Student: A lone histidine sits on a helix in the site on our target, PRTRC system protein C from Tenacibaculum sp. MAR_2009_124. The binder is an antibody Fv.

The target sequence is: MKIDQIKRNFCFVNGSEKITLDDINPTLSNEDILNHFSNLYPELTTAKIVDLGFVDGENKIEFRTIAGTKG

The starting design is: VH: QVQLQQSDAELVKPGASVKISCKASGYNSTQRILHWVKQKPEQGLEWIGYIWRLKGRAKYNEKFKGKATLTADKSSSTAYMQLNSLTSEDSAVYFCKMYPLGYWGQGTTLTVSS VL: DIVMTQSQKFMSTSLGNRVSVTCKASQNVKALVAWFQQKPGQSPKTLIYSASIRHSGVPDRFTGSGSGTDFTLTINNVQSEDLAEYFCQQFFNLPFTFGGGTKLEIK

Backbone model:
């Protein structure tokens, strides 16, 4: 019996939209993934990494902007 | 399976503008970043910029600001690159590329000739 | 801008040999380098991303290695279909620049 590898699912919230981001390299840290995507989504530059645990068969990780979001 | 279908080759005069299209099929990708790349004959590749089709937000290589304008049709899987004030230096093959999955369009050859 | 340098513009080899294509970044790009193969008259095809991860369907005779500033694409047991130009690209920081390319000829 082979042990299944746990897949990561990255996301962030932009306004009312939830944006999913591909795991470009399973061996890169969550920080490296965040830094890469900050090139494409500048709002992630100040984001924190929040591990939401195992959801729908995948490890869900949210890049959450710092609580400097105005109301 | 993702396929990126680009518009046909163009032959245009100096000073004109051209609009090249790139349509994704087999995958709904409005949230995905689409990159544009220039290749001159016998030369390397240059990154032009990207567009986030969902929001229509584009970022450009400084070299192509004012030359290229990237847009997207929110109701379709089609992105566009407009090239302005064409000169012979703009003659090249232009590719769209889906990030991060590594899929490339077939290329659109632009020839700028007097 | 980060400059990606492929110092070898042309390489020649024989079937079955091992060749190494090199790419040097002007600054640390971690492992955020991709390799592309472009056969004559075709669009580029992704071989390797993030320095060492083979894209789906790429034969295991293609390997990528390196981190930081020095990156290598190695082609083991060279086949006739490997006649192509090979490019590296960094995606560490905008603009995402390419190397100048290396043309591989098969004797």
């Amino acid at each position: 019996m082979k042990i299944d590898q746990i897949k990561r699912n990255f996301c962030f919230v932009n306004g009312s939209e939830k944006i999913t981001l591909d795991d470009i390299n399973p061996t890169l840290s969550n920080e490296d993934i965040l830094n890469h995507f900050s090139n494409l989504y500048p709002e992630l530059t100040t984001a924190k990494i929040v591990d939401l645990g195992f959801v729908d068969g995948e490890n869900k990780i949210e890049f959450r902007t710092i609580a400097g979001t105005k109301g | 399976q993702v396929q990126l279908q680009q518009s046909d080759a163009e032959l245009v005069k100096p000073g004109a503008s051209v609009k090249i299209s790139c349509k994704a099929s087999g995958y709904n990708s409005t949230q995905r970043i689409l990159h544009w790349v220039k290749q001159k004959p016998e030369q390397g590749l240059e990154w032009i910029g990207y567009i986030w089709r969902l929001k229509g937000r584009a970022k450009y290589n400084e070299k192509f600001k004012g030359k290229a304008t990237l847009t997207a049709d929110k109701s379709s899987s089609t992105a566009y690159m407009q090239l302005n004030s064409l000169t012979s230096e703009d003659s090249a093959v232009y590719f769209c590329k889906m990030y991060p999955l590594g899929y490339w369009g077939q290329g659109t050859t632009l020839t700028v000739s007097s | 801008d980060i400059v990606m340098t492929q110092s070898q513009k042309f390489m020649s080899t024989s079937l079955g040999n091992r060749v190494s294509v090199t790419c040097k970044a002007s600054q640390n790009v971690k492992a955020l380098v991709a390799w592309f193969q472009q056969k004559p008259g075709q669009s580029p095809k992704t071989l390797i991303y993030s320095a060492s991860i083979r894209h789906s369907g790429v034969p295991d005779r293609f390997t990528g290695s390196g981190s930081g500033t020095d990156f290598t694409l190695t082609i083991n047991n060279v086949q006739s279909e490997d006649l192509a130009e090979y490019f590296c690209q960094q995606f560490f920081n905008l603009p995402f620049t390419f190397g100048g390319g290396t043309k591989l000829e098969i004797k």

How does the antibody meet that histidine and its surroundings?

Tutor: Every structure and outcome here is computed, with nothing measured in a laboratory. Numbering runs sequentially along each chain. The histidine, target H36, lies against heavy-chain Y99 and light-chain F91, and both chains gather around nearby target N39 and L40. The heavy chain also reaches target N14, I19, D22 and E43, while the light chain covers the target loop from I24 to L28. Each variant is compared with the incumbent, the best design so far.

Student: Heavy-chain R57 in CDR-H2 forms a salt bridge with target E43. What does R57→S do?

Tutor: It is predicted to be strongly deleterious. No reliable pose emerges, but serine is short and uncharged, so losing the charge pair is a likely cause.

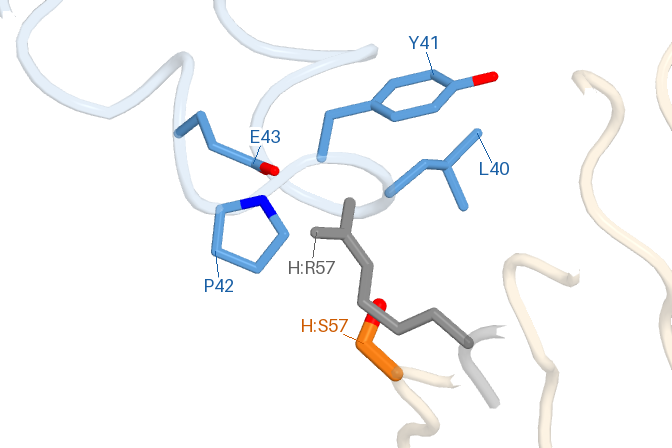
Heavy-chain R57→S near target P42 and E43, with the old side chain gray, the new one orange and target residues blue. Throughout, dashed lines are the polar contacts of just the one model drawn; the text counts only contacts that most of the models share.

Student: Heavy-chain Y50 hydrogen-bonds to the backbone of target N39 and L40 and rests against L40. What about Y50→G?

Tutor: That comes out behind in the prediction, and the binding arrangement is uncertain. Glycine has neither ring nor hydroxyl, so it presumably gives up both holds on the helix.

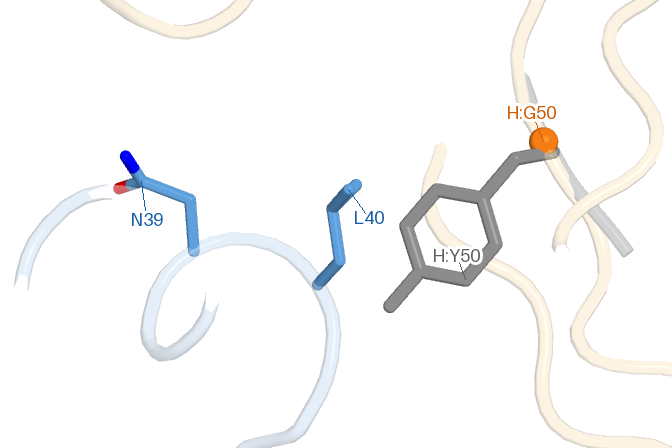
Heavy-chain Y50→G beside target N39 and L40.

Student: Heavy-chain L54 only grazes target E17 and I19. How does L54→P fare?

Tutor: It is predicted to be neutral, so leucine stays. Proline makes no consistent contact, and heavy-chain W52 loses its contact with target N14. This edge of the interface seems to tolerate some change.

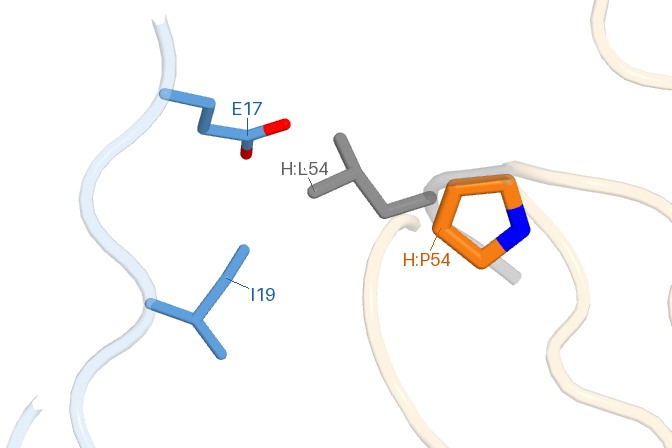
Heavy-chain L54→P near target E17 and I19.

Student: In CDR-L3, light-chain F96 leans against target N39 and L40. And F96→H?

Tutor: The prediction is neutral, and the substitution is not kept. Histidine has no lasting target contact, and heavy-chain Y50 loses its bond to the target N39 backbone. Light-chain N93 gains a hydrogen bond to that same asparagine, which may compensate.

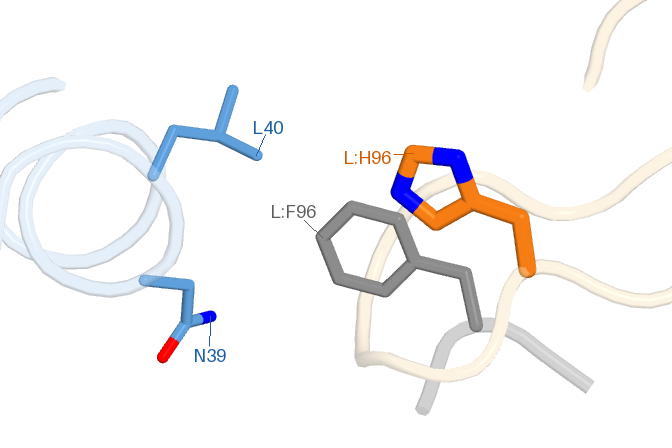
Light-chain F96→H beside target N39 and L40.

Student: Heavy-chain K55 in CDR-H2 hydrogen-bonds to target N14. What happens with K55→R?

Tutor: It is computed to be favorable and becomes the incumbent. Arginine bonds to both the side chain and the backbone of target N14. Its longer reach and branched set of hydrogen-bond donors probably allow this while preserving the positive charge.

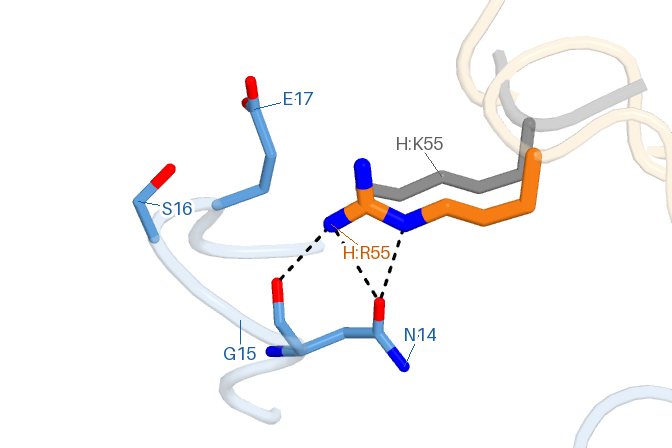
Heavy-chain K55→R with target N14, G15, S16 and E17.

Student: Light-chain A31 in CDR-L1 just brushes target N25 and L28. What does A31→L give?

Tutor: It comes out level in the prediction, leaving the incumbent unchanged. The new leucine settles against target L28, but light-chain L32 loses that contact, so one may simply replace the other.

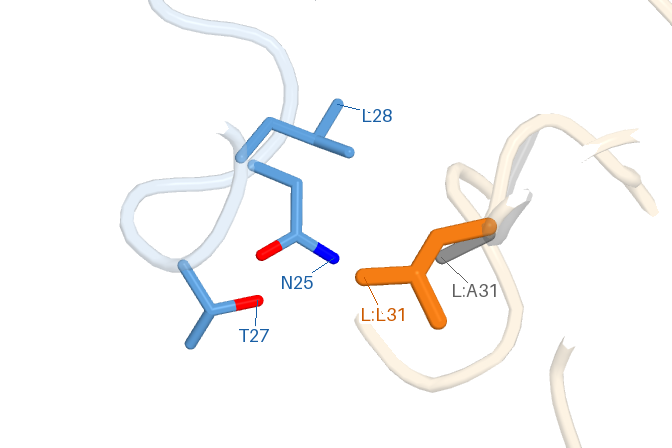
Light-chain A31→L near target N25, T27 and L28.

Student: Now take heavy-chain R55→S with light-chain L94→F. The arginine bonds to target N14, while the leucine touches target N39 and bonds to it through its own backbone.

Tutor: Together they are expected to hurt badly, and no dependable pose is available. Serine may be too short to reach target N14, or phenylalanine may crowd the helix, but their effects cannot be separated.

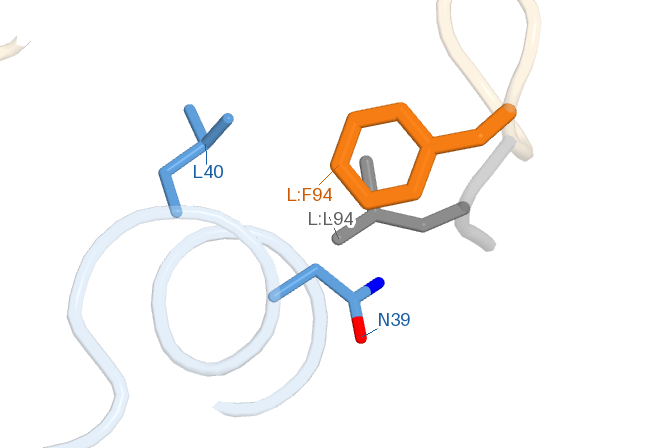
Light-chain L94→F beside target N39 and L40.

Student: What if light-chain A31→L comes with light-chain S52→N? The alanine skims target N25 and L28, and the serine, in CDR-L2, has no regular contact.

Tutor: This pair is predicted to be beneficial, and both join heavy-chain R55 in the incumbent. Leucine meets target L28, and asparagine hydrogen-bonds to target N25. Heavy-chain Y50 also gains contact with target N39, and light-chain L32 with target H36. Since the leucine alone is neutral, the asparagine's longer polar side chain probably makes the difference, alone or in concert with it.

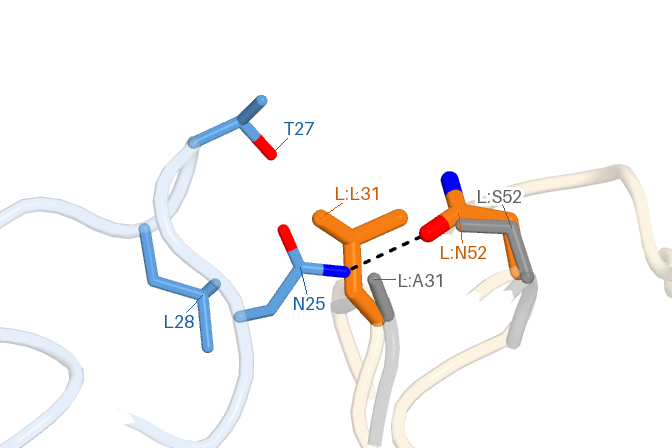
Light-chain A31→L and S52→N with target N25, T27 and L28.

Student: Heavy-chain H35 in CDR-H1 hardly reaches target L40, and light-chain N52 has that bond to target N25. How do H35→V and N52→I do together?

Tutor: They are computed to be unfavorable. Neither new side chain holds a target contact. Light-chain I53 gains target P26, but heavy-chain Y50 lets go of target N39, and light-chain L32 of target H36. Isoleucine's inability to replace the amide's hydrogen bond may matter, though the valine could contribute too.

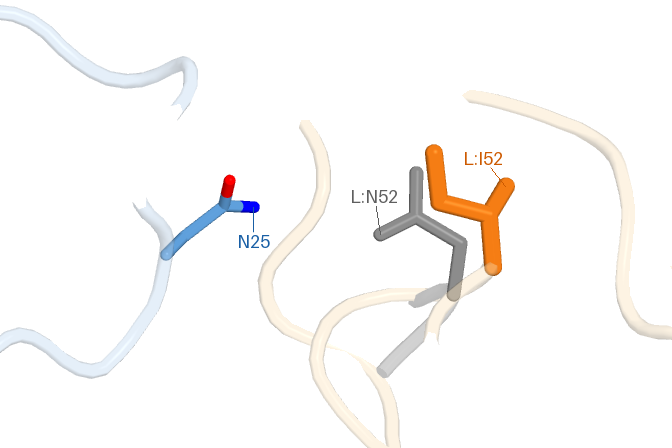
Light-chain N52→I beside target N25.

Student: Light-chain L31 contacts target L28, and the backbone of light-chain F91 bonds to target H36. What about L31→Y with F91→E?

Tutor: That variant falls far behind in the prediction. Both interactions survive, but light-chain L32 loses target I24, and heavy-chain Y50 no longer rests against target N39. A partly buried glutamate could be costly, as could the tyrosine's bulk, and neither is isolated here.

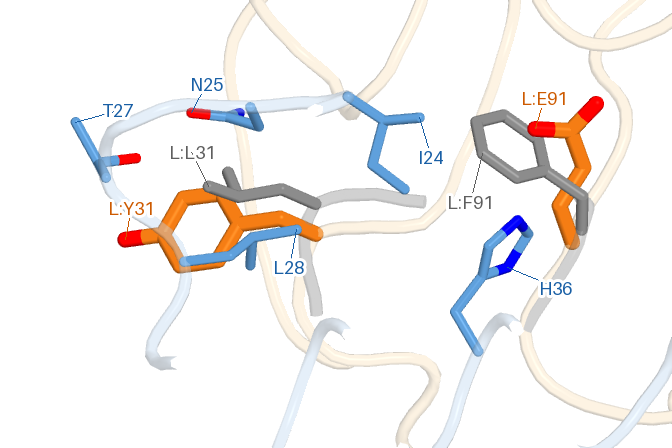
Light-chain L31→Y and F91→E with target I24, L28 and H36.

Student: Light-chain I53 in CDR-L2 sits against target N25. Does I53→L matter?

Tutor: No real change is predicted, and isoleucine stays. Leucine makes the same contact, suggesting that either branching pattern fits.

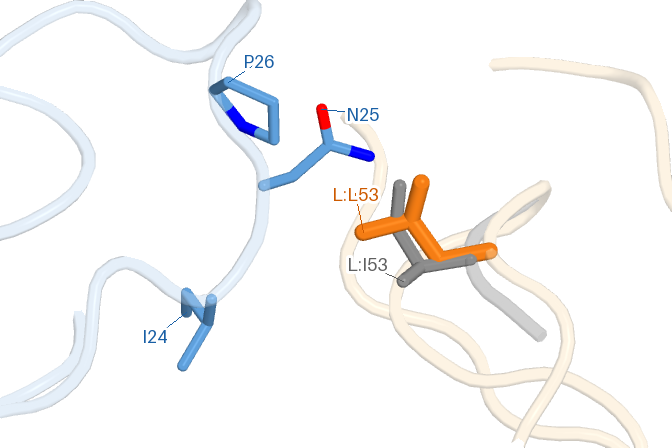
Light-chain I53→L near target I24, N25 and P26.

Student: And light-chain F91→S alone, at the position whose backbone bonds to target H36?

Tutor: It is expected to hurt. The backbone bond persists, but packing is again lost between light-chain L32 and target I24, and between heavy-chain Y50 and target N39. The phenyl ring may brace its neighbors in a way that small or charged side chains cannot.

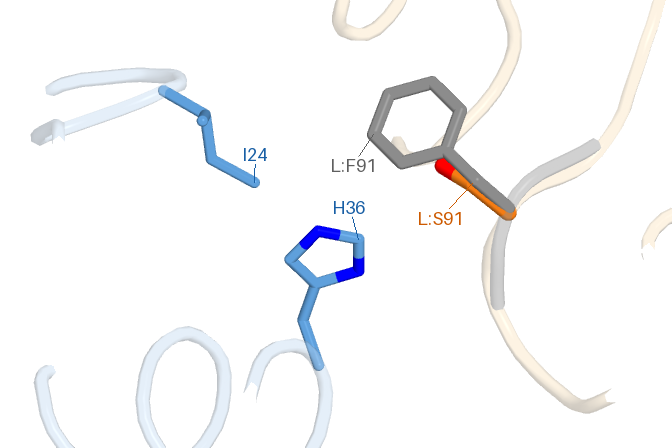
Light-chain F91→S with target I24 and H36.

Student: Light-chain Y49 is a framework residue with only glancing contact to target I24. What does Y49→I do?

Tutor: It comes out ahead in the prediction and enters the incumbent. Isoleucine itself still scarcely reaches target I24, but heavy-chain Y99 and light-chain S50 now nestle against that residue, and light-chain L31 reaches target T27. In exchange, heavy-chain Y99 gives up its hydrogen bond to target H36 and its contact with L40, and light-chain S50 loses its bond to the target I24 backbone. The effect looks indirect: a smaller side chain may let its neighbors close around the target loop.

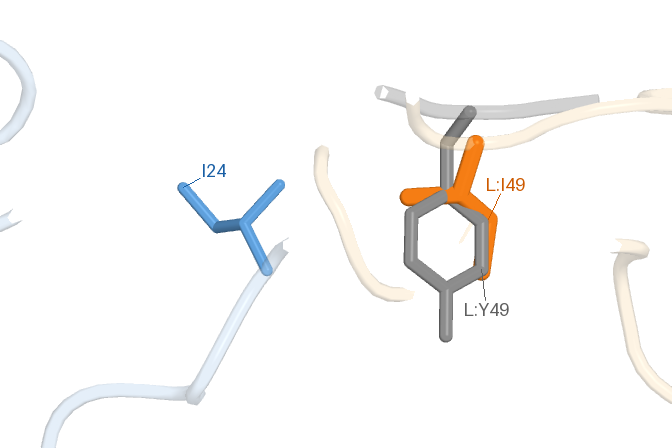
Light-chain Y49→I near target I24.

Student: Light-chain N52 still bonds to target N25. What happens on returning to serine, N52→S?

Tutor: The reversal is predicted to be deleterious, so asparagine stays. Serine only brushes target N25. The hydrogen bonds from heavy-chain Y99 and light-chain S50 return, but some packing against target I24, T27 and L28 disappears. This isolates the asparagine's contribution, which probably comes from having the length to reach its partner.

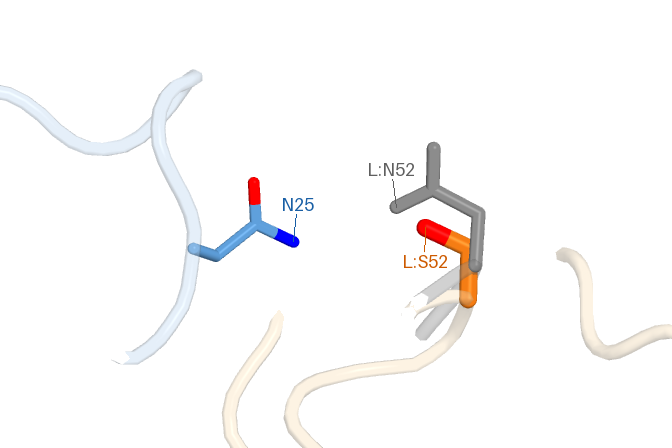
Light-chain N52→S beside target N25.

Student: Heavy-chain W52 lies across target N14, I19 and Y41, while heavy-chain R57 pairs with target E43. How about W52→L with R57→F?

Tutor: The combination is computed to be unfavorable. Leucine retains only target Y41, and phenylalanine meets target P42. Heavy-chain R55 leaves target N14 for a salt bridge with E43, and heavy-chain Q31 loses its bond to the target K18 backbone. Heavy-chain Y99 regains its earlier helix interactions, apparently without making up for this. Either substitution could be responsible.

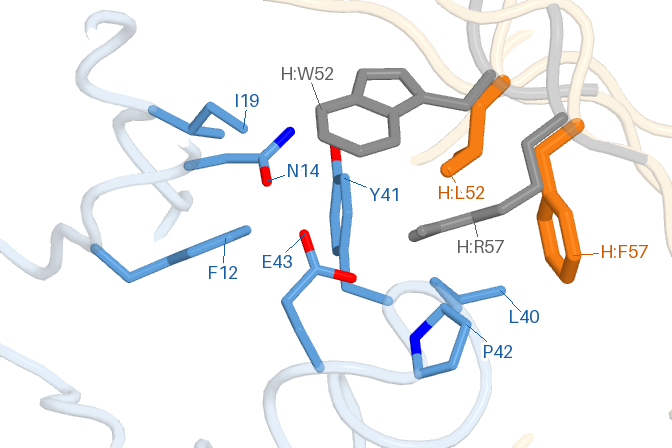
Heavy-chain W52→L and R57→F with target N14, I19, Y41, P42 and E43.

Student: Consider heavy-chain Y50→S with light-chain I53→L. The tyrosine bonds to the backbone of target N39 and L40, and the isoleucine now touches target N25 and P26.

Tutor: This one comes out behind in the prediction. Serine merely grazes target L40, and leucine keeps only target N25. Light-chain F91 replaces L32 against target I24, and heavy-chain Y99 recovers its earlier helix interactions. The missing tyrosine is the likelier cause, given the glycine result there and the neutral leucine swap in an earlier incumbent.

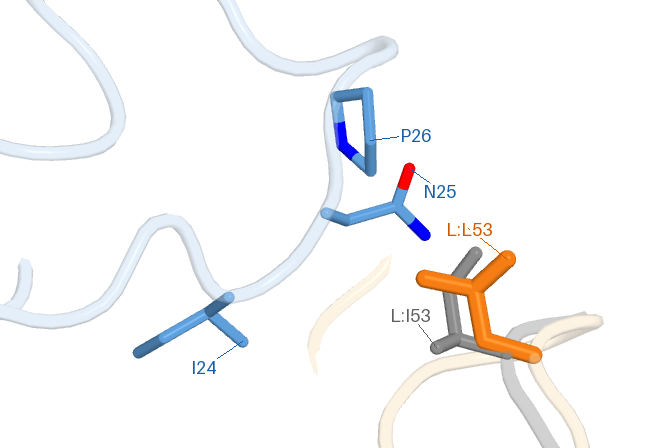
Light-chain I53→L with target I24, N25 and P26.

Student: Light-chain F91 now rests against target H36 as well as bonding to it through the backbone. What does F91→Y do?

Tutor: It is predicted to be strongly deleterious. Tyrosine keeps both interactions, so its own contacts do not explain the result. Heavy-chain Y99 trades target I24 for its earlier helix interactions, while light-chain L31 loses target T27 and light-chain L32 loses target L28. Perhaps this position tolerates polar groups poorly, which would also fit the serine and glutamate variants.

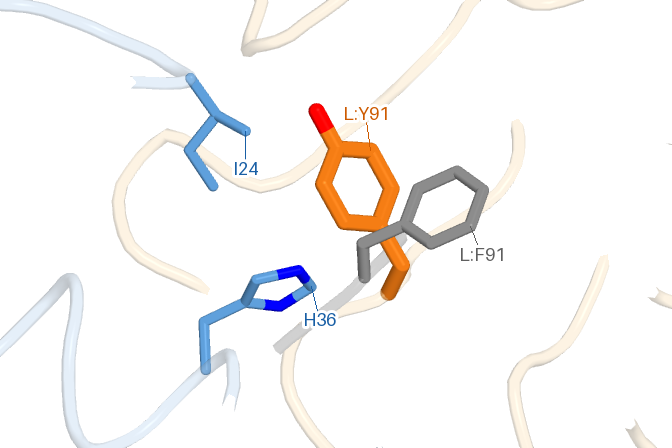
Light-chain F91→Y with target I24 and H36.

Student: Which design is best overall?

Tutor: The incumbent carrying heavy-chain K55→R and light-chain A31→L, Y49→I and S52→N. It comes out far ahead of the start in the prediction, and its interface is modelled with confidence.

Its sequence is: VH: QVQLQQSDAELVKPGASVKISCKASGYNSTQRILHWVKQKPEQGLEWIGYIWRLRGRAKYNEKFKGKATLTADKSSSTAYMQLNSLTSEDSAVYFCKMYPLGYWGQGTTLTVSS VL: DIVMTQSQKFMSTSLGNRVSVTCKASQNVKLLVAWFQQKPGQSPKTLIISANIRHSGVPDRFTGSGSGTDFTLTINNVQSEDLAEYFCQQFFNLPFTFGGGTKLEIK

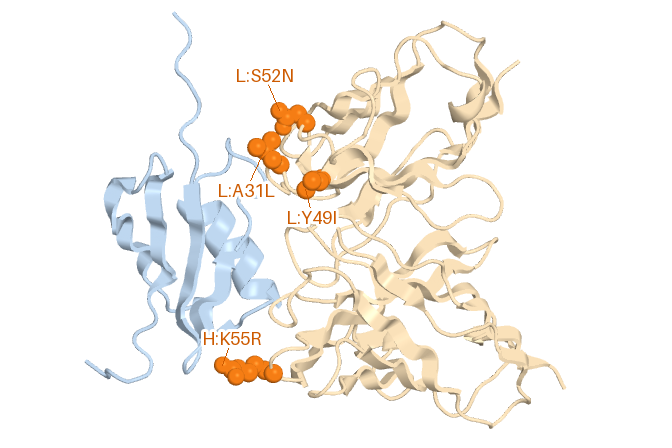
The whole final complex, with the target pale blue, the binder pale orange and side chains that differ from the start as orange spheres.

Student: So what does this target want from a binder?

Tutor: On the heavy chain, the predictions favor arginine at 55 to bond with target N14, arginine at 57 to pair with target E43, and tyrosine at 50 to hold the backbone of target N39 and L40. Heavy-chain W52 supplies a broad ring across target N14, I19 and Y41, though its contribution is never isolated.

On the light chain, they favor phenylalanine at 91 beside target H36 and a close fit around the target loop from I24 to L28. That means asparagine at 52 for target N25, and isoleucine over tyrosine at framework position 49. Light-chain L31 adds nonpolar contact there, with no predicted benefit by itself.

Heavy-chain 54 and light-chain 53 and 96 tolerate the single substitutions tried. The predictions argue against cutting back heavy-chain Y50, heavy-chain R57 or light-chain N52, and against polarity at light-chain 91, even one added hydroxyl.